Mutating a nanobody against YhgF

The target is protein YhgF from Bacillota.

Target sequence: MNIGVPTLTDIIEELKKPGRDPRDEMPKPILRSDVMKMEDLKVGMKLTGTVRNVVDFGAFVDIGVKQDGLVHLSEMSDKFIKNPMEVVEVGDIVNVTIISIDIDRQRIGLTMKTGKDSKK

Starting nanobody, numbered sequentially along the chain: EVQLVESGGGLVQPGGSLTLSCAASGSITSTRILAWYRQAPGKKRELVAGIVEGFPPVYMDSVKGRFTISRDNAKNSVYLQMNSLRAEDTAVYYCAAIRQDRGSGLKYYWGQGTLVTVSS

In silico complex, binder last:
């Protein structure tokens, strides 16, 4: 007696190779259905984010959770700056590091100073 | 929704000191950014000092070293200590709370203003 049915299932799984998904080969934006939660975040984590707003004291950056993080003016550059608009504008993609998390108040502190250890 | 009421303005001599207070209705612990702005006759409203929880205060150059912003979450208030006052500090001073609405950008909540006059 031939056991062909389990083999057919194995053939189907082989055809669904992880790196052969047609959607992965298309150069277009992919909508993500899941949202990273603040509980997934840790201090020191390095992320990219999109600048959503710029205020006199810094910039709000969307890092993939419901709550935007804040890059304070003091954290935007190793050089003294007076105006956050000297460094960023709305829509910019920026590299940030998480420096504080307050889950109870839904606040995330960010820095753009990635070279803190480069000028000791 | 936050309502803000400033107090402490008045007439003061050059070199004098004055403390402005801003009492908030509703909890300011949910408001990450609090600030003092001022508007002199014929000029645009400008930032004087800002405080973001967890970060150093930001001051405009002309007031740095003379003014001090602070917040007291237990009293639901924000303060501006003004020392070494000058004639150019004459303005209506406004307390502001700044909230980021992810879909609508920034929302500023303003008090009614309190007049500070520095005159001999």
């Amino acid at each position: 007696m031939n056991i062909g049915v389990p083999t057919l299932t194995d053939i189907i799984e082989e055809l669904k190779k992880p790196g052969r998904d047609p959607r992965d080969e298309m150069p277009k934006p992919i909508l993500r259905s899941d949202v990273m939660k603040m509980e997934d975040l840790k201090v020191g984590m390095k992320l990219t984010g999109t600048v959503r707003n710029v205020v006199d004291f810094g910039a709000f950056v969307d890092i993939g959770v419901k709550q935007d993080g804040l890059v304070h003016l003091s954290e935007m550059s190793d050089k003294f700056i007076k105006n956050p608009m000297e460094v960023v504008e709305v829509g910019d993609i920026v590299n940030v590091t998480i420096i504080s998390i307050d889950i109870d108040r839904q606040r995330i502190g960010l820095t753009m100073k990635t070279g803190k250890d480069s000028k000791k | 929704e936050v309502q803000l009421v400033e107090s402490g303005g008045g007439l003061v001599q050059p070199g004098g000191s004055l403390t402005l207070s801003c009492a908030a209705s509703g909890s300011i612990t949910s408001t990450r950014i609090l600030a003092w702005y001022r508007q002199a006759p014929g000029k645009k409203r400008e930032l004087v000092a800002g405080i973001v929880e967890g970060f150093p205060p930001v001051y405009m150059d002309s007031v740095k070293g003379r003014f001090t912003i602070s917040r007291d979450n237990a009293k639901n208030s924000v303060y501006l200590q003004m020392n070494s006052l000058r004639a150019e500090d004459t303005a209506v001073y406004y307390c502001a709370a700044i909230r980021q609405d992810r879909g609508s950008g920034l929302k500023y909540y303003w008090g009614q203003g309190t007049l500070v006059t520095v005159s001999s």

Every structure and outcome here reflects how a prediction model sees the interface, and none comes from a laboratory measurement.

Step 1 mutates Glu53 to Gly in the binder's CDR2, and predicted affinity falls. In the starting design, Glu53 forms salt bridges with the target's Arg105 and Arg107. Glycine has no side chain to offer this positive patch, and the variant cannot be placed reliably on the target. The charge pairing probably helps anchor the loop. The starting design remains the template, the best design so far and the basis for the next mutation.

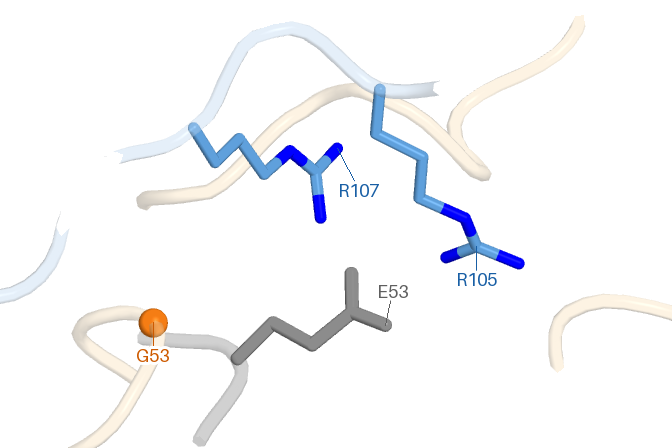
Glu53 to Gly, overlaid on the template's pose, with the old side chain in gray, the new one in orange and target Arg105 and Arg107 in blue. In every panel, a dashed line is a polar contact in that particular model; only those that persist from model to model count as bonds in the text.

Step 2, Gln100 to Phe in CDR3, is computed to be unfavorable. The glutamine lies against the target's Phe60 and Asp68. An aromatic ring might suit Phe60, but it is bulky and cannot donate a hydrogen bond to the aspartate. That mismatch is only a possible cause, since the modelled complex is uncertain. Gln100 stays.

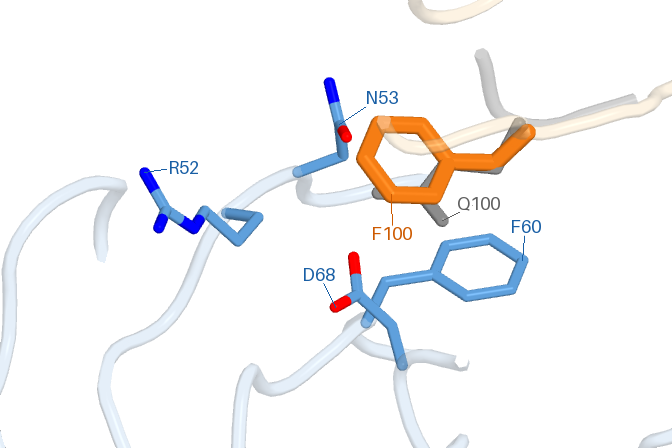
Gln100 to Phe, overlaid on the template's pose, near target Asn53, Phe60 and Asp68.

Step 3 changes Arg32 to Trp in CDR1, which is expected to reduce affinity. Arg32 rests on the target's Leu70 and Arg107 and hydrogen bonds to the backbone of target Ile108. With tryptophan, no convincing binding arrangement emerges, perhaps because a rigid double ring cannot follow the path of a flexible chain. The mutation is dropped.

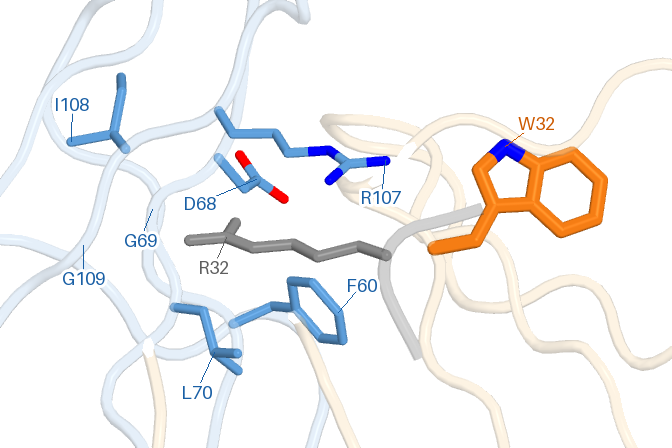
Arg32 to Trp, overlaid on the template's pose, beside target Leu70, Arg107 and Ile108.

Step 4 mutates Arg32 to Gln, and predicted affinity rises. Glutamine keeps the packing against target Leu70 and Arg107 but gives up the hydrogen bond to Ile108. Nearby, the binder's Thr29 gains a backbone hydrogen bond to target Arg105. A plausible reading is that glutamine is slender enough to fit and long enough to make contact, without placing a positive charge beside Arg107. This variant becomes the template.

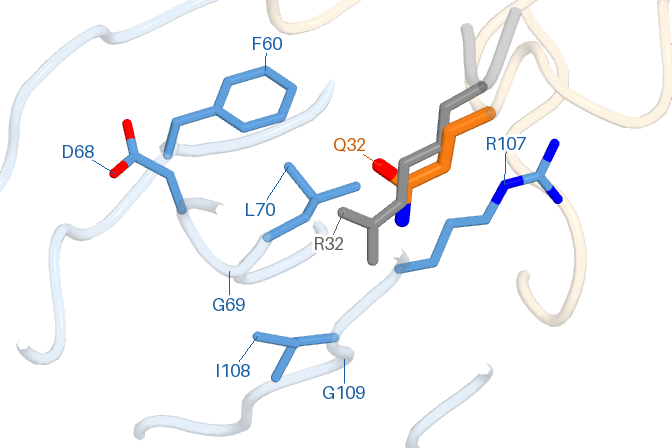
Arg32 to Gln among target Phe60, Leu70, Arg107 and Ile108.

Step 5, Gln32 to Thr, is inferior by the score. Where glutamine reaches target Leu70 and Arg107, threonine makes no lasting contact. The surrounding interface shifts too: binder Thr29 loses its backbone hydrogen bonds to target Arg105 and Arg107, and binder Val52 leaves target His72. The binder's Ser30, Phe55 and Pro56 pick up contacts with target Arg105, Leu70 and His72 respectively, apparently without making up the loss. Threonine seems too short for this position, and Gln32 is retained.

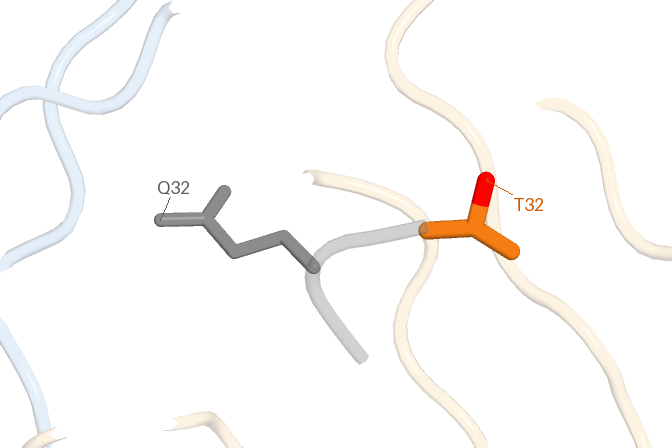
Gln32 to Thr, with the template overlaid on the variant's pose.

Step 6 combines Gln100 to Leu with Leu106 to Val, both in CDR3, and the pair is computed to be unfavorable. In the template, Gln100 touches target Phe60 and hydrogen bonds to Asp68, while Leu106 covers target Asn53, Val55 and Phe60. The variant's position on the target is uncertain. One mutation removes a hydrogen bond donor and the other shortens a hydrophobic side chain, so either could be responsible. Neither is kept.

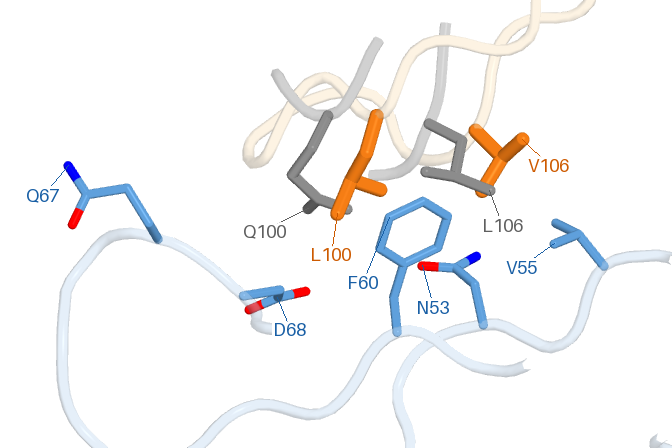
Gln100 to Leu and Leu106 to Val, with target Asn53, Val55, Phe60 and Asp68.

Step 7 pairs Thr29 to Tyr in CDR1 with Pro56 to Leu in CDR2, and predicted affinity is about the same. Tyr29 keeps the backbone hydrogen bond to target Arg107 and trades the one to Arg105 for packing against that residue. Pro56 only grazes target His72 and Ser74, and leucine only grazes His72. This looks like an even exchange at the edge of the interface, though opposing effects could be hidden in the pair. The template is unchanged.

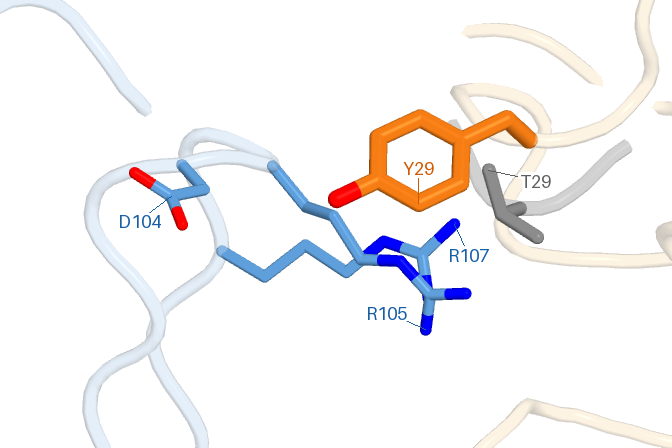
Thr29 to Tyr beside target Asp104, Arg105 and Arg107.

Step 8, Leu106 to Trp, is expected to reduce affinity sharply. Leucine sits on the largely hydrophobic patch formed by target Asn53, Val55 and Phe60, whereas the tryptophan variant finds no dependable placement. Since tryptophan is also hydrophobic, size and shape are the likelier problem. Leu106 stays.

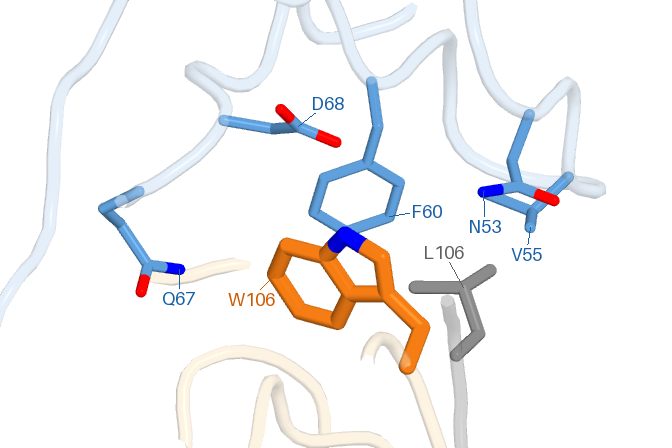
Leu106 to Trp, overlaid on the template's pose, near target Asn53, Val55 and Phe60.

Step 9 changes Gln100 to Asn and is computed to be favorable. Asparagine preserves the packing against target Phe60 and the hydrogen bond to Asp68, and adds a hydrogen bond to target Asn53. There are losses in CDR1, where Thr29 and Thr31 give up backbone hydrogen bonds to target Arg105 and Arg107 respectively, and Gln32 leaves target Leu70. The shorter amide appears to sit better between its polar partners, which neither phenylalanine nor leucine could engage through a side-chain hydrogen bond. Asn100 joins the template.

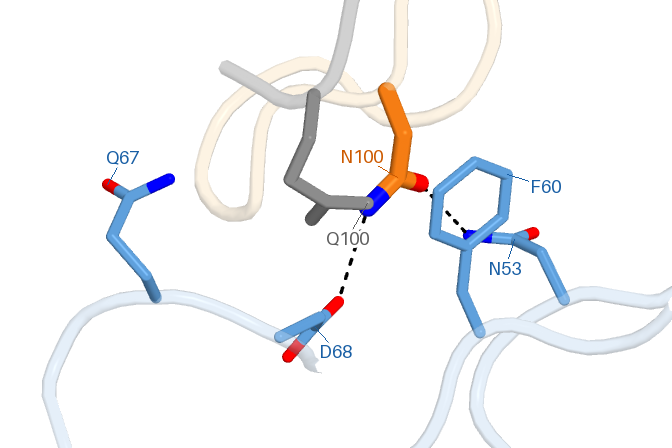
Gln100 to Asn among target Asn53, Phe60, Gln67 and Asp68.

Step 10 introduces Ser30 to Val in CDR1 and Val52 to Gly in CDR2, and predicted affinity falls steeply. Ser30 only brushes target Arg107, but Val52 nestles against target Phe57, Leu70 and His72. No trustworthy complex is obtained for the double mutant. Glycine removes hydrophobic packing and may loosen the loop, making it the more likely cause, although this step cannot separate the mutations. Both are discarded.

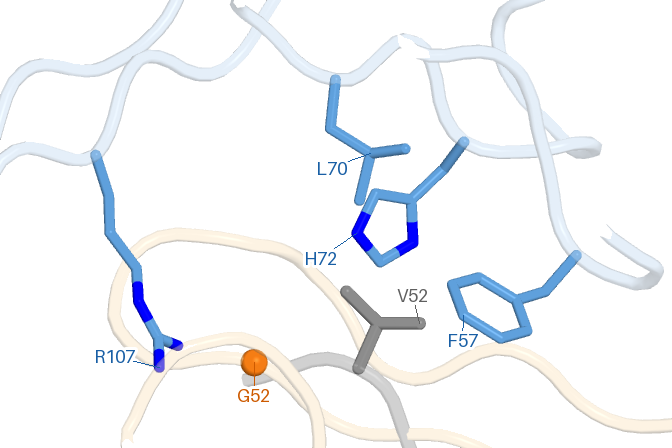
Val52 to Gly, with target Phe57, Leu70 and His72.

Step 11, Gln32 to Trp, is far inferior by the score. Gln32 leans on target Arg107 in the current template, and with tryptophan the binding geometry again becomes doubtful. The same residue has now fared poorly in two backgrounds, supporting the inference that this site suits a long, narrow side chain. The template keeps glutamine.

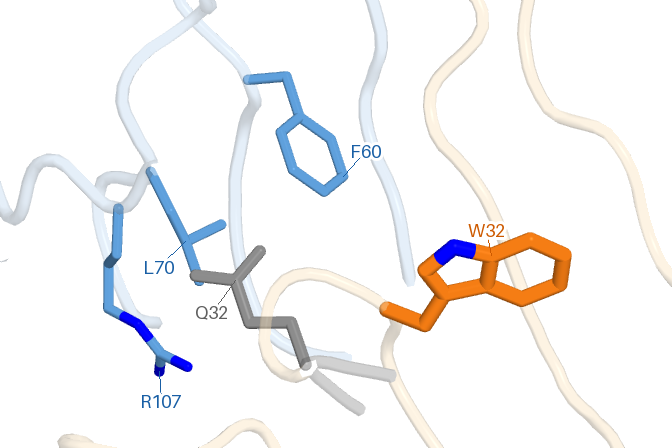
Gln32 to Trp near target Phe60, Leu70 and Arg107.

Step 12 mutates Arg102 to Leu in CDR3 and leaves predicted affinity essentially level. The arginine forms salt bridges with target Asp62 and Asp68, hydrogen bonds to the backbone of target Val65 and Lys66, and lies along Lys66. Leucine retains only the packing against Lys66. The contacts do not explain why this costs so little, though exposed charged groups can be nearly as well satisfied by water. Arg102 remains in the template.

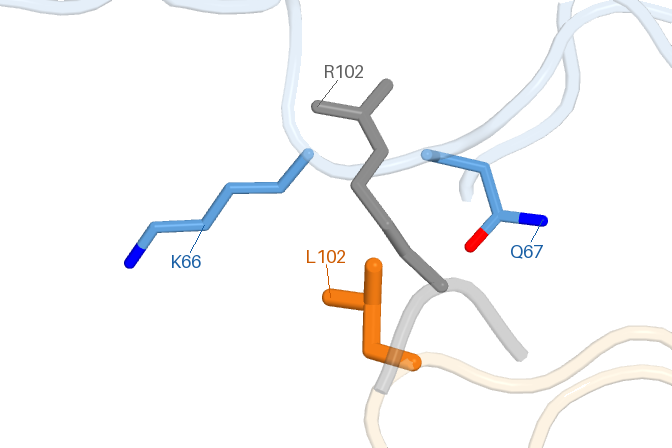
Arg102 to Leu, with the template overlaid on the variant's pose, beside target Lys66 and Gln67.

Step 13 combines Thr31 to Ile in CDR1 with Phe55 to Tyr in CDR2, and together they are expected to enhance affinity. Position 31 has only a glancing contact with target Arg107 before and after, and either ring at position 55 rests on target His72. These unchanged contacts give no clear reason for the gain, and neither mutation can take the credit alone. Both are carried forward.

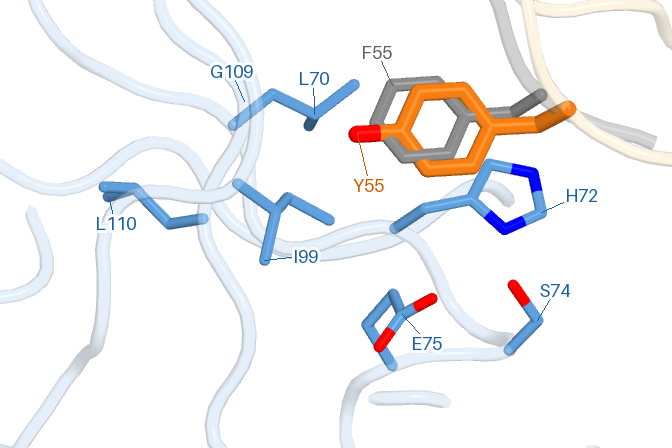
Phe55 to Tyr, with target His72, Ser74, Glu75 and Ile99.

Step 14, Ile31 to Tyr, is computed to be roughly neutral. Like isoleucine, tyrosine scarcely reaches target Arg107. The binder's Gln32 and Leu106 gain packing against target Phe60, with no evident benefit. Position 31 probably tolerates a ring because it lies at the margin of the interface. The template keeps Ile31.

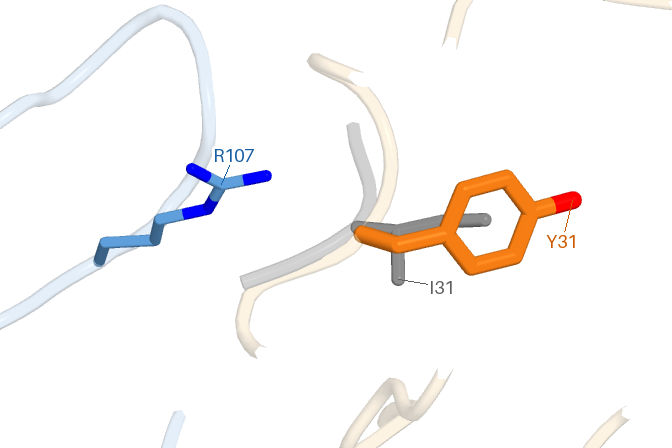
Ile31 to Tyr beside target Arg107.

Step 15 makes Pro56 to Leu on its own, and predicted affinity holds about steady. Both residues only skim target His72. This agrees with step 7 and suggests that neither proline's rigidity nor leucine's extra surface matters much here. Pro56 stays.

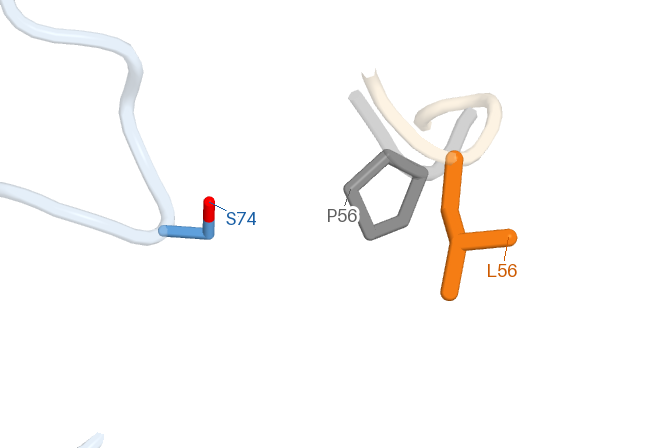
Pro56 to Leu near target Ser74.

Step 16, Val58 to Met in CDR2, is superior by the score. Both side chains press against target Phe57, so the gain comes with no new partner. The longer, more flexible methionine may fit more closely around the ring, and sulfur often interacts well with aromatic groups, but the contacts alone do not establish this. Met58 enters the template.

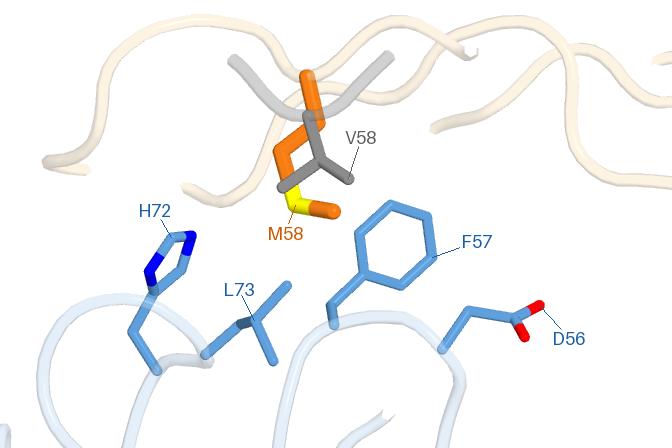
Val58 to Met, with target Asp56, Phe57, His72 and Leu73.

The best design overall carries Thr31 to Ile, Arg32 to Gln, Phe55 to Tyr, Val58 to Met and Gln100 to Asn. It is far superior to the starting nanobody by the score, and its interface is predicted with confidence.

Final sequence: EVQLVESGGGLVQPGGSLTLSCAASGSITSIQILAWYRQAPGKKRELVAGIVEGYPPMYMDSVKGRFTISRDNAKNSVYLQMNSLRAEDTAVYYCAAIRNDRGSGLKYYWGQGTLVTVSS

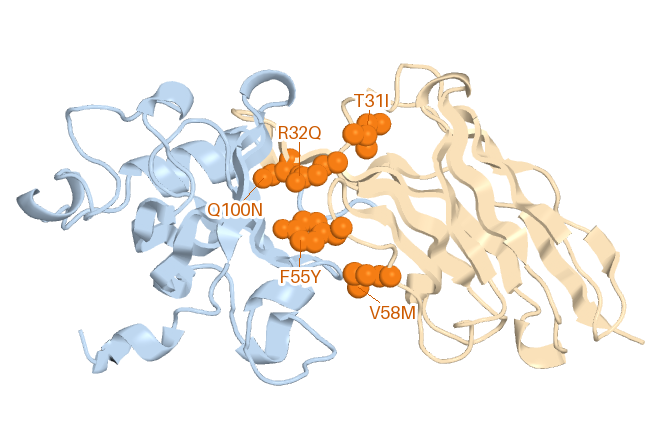
The final complex, with the target in pale blue, the binder in pale orange and the side chains that differ from the start as orange spheres.

For this target, the predictions favor a binder that covers the target's Phe57 and Phe60 with aliphatic side chains. Binder Ile33, Ala35, Leu47, Val52, Met58 and Ile98 surround Phe57, with methionine preferred over valine at position 58. Binder Ile33 and Leu106 cover Phe60, and Leu106 extends to target Val55. Alongside this core, an aromatic ring at binder position 55 meets target His72.

Around the hydrophobic center, the predictions favor polar groups of matching charge and length. These include an acidic residue at binder position 53 for target Arg105 and Arg107, a neutral, slender glutamine at position 32 beside Arg107, and a short amide at position 100 for target Asp68. The binder's framework Tyr37 hydrogen bonds to target Asp56, and the CDR1 backbone engages the target's Arg105 and Arg107.

The changes to avoid in the binder are tryptophan at 32 or 106, threonine at 32, phenylalanine at 100 and glycine at 53. Shortening Val52 or Leu106 and placing leucine at 100 also look risky, though each appears only in a paired mutation. Binder positions 31, 56 and 102, and possibly 29, accept the substitutions tried with little change in predicted affinity.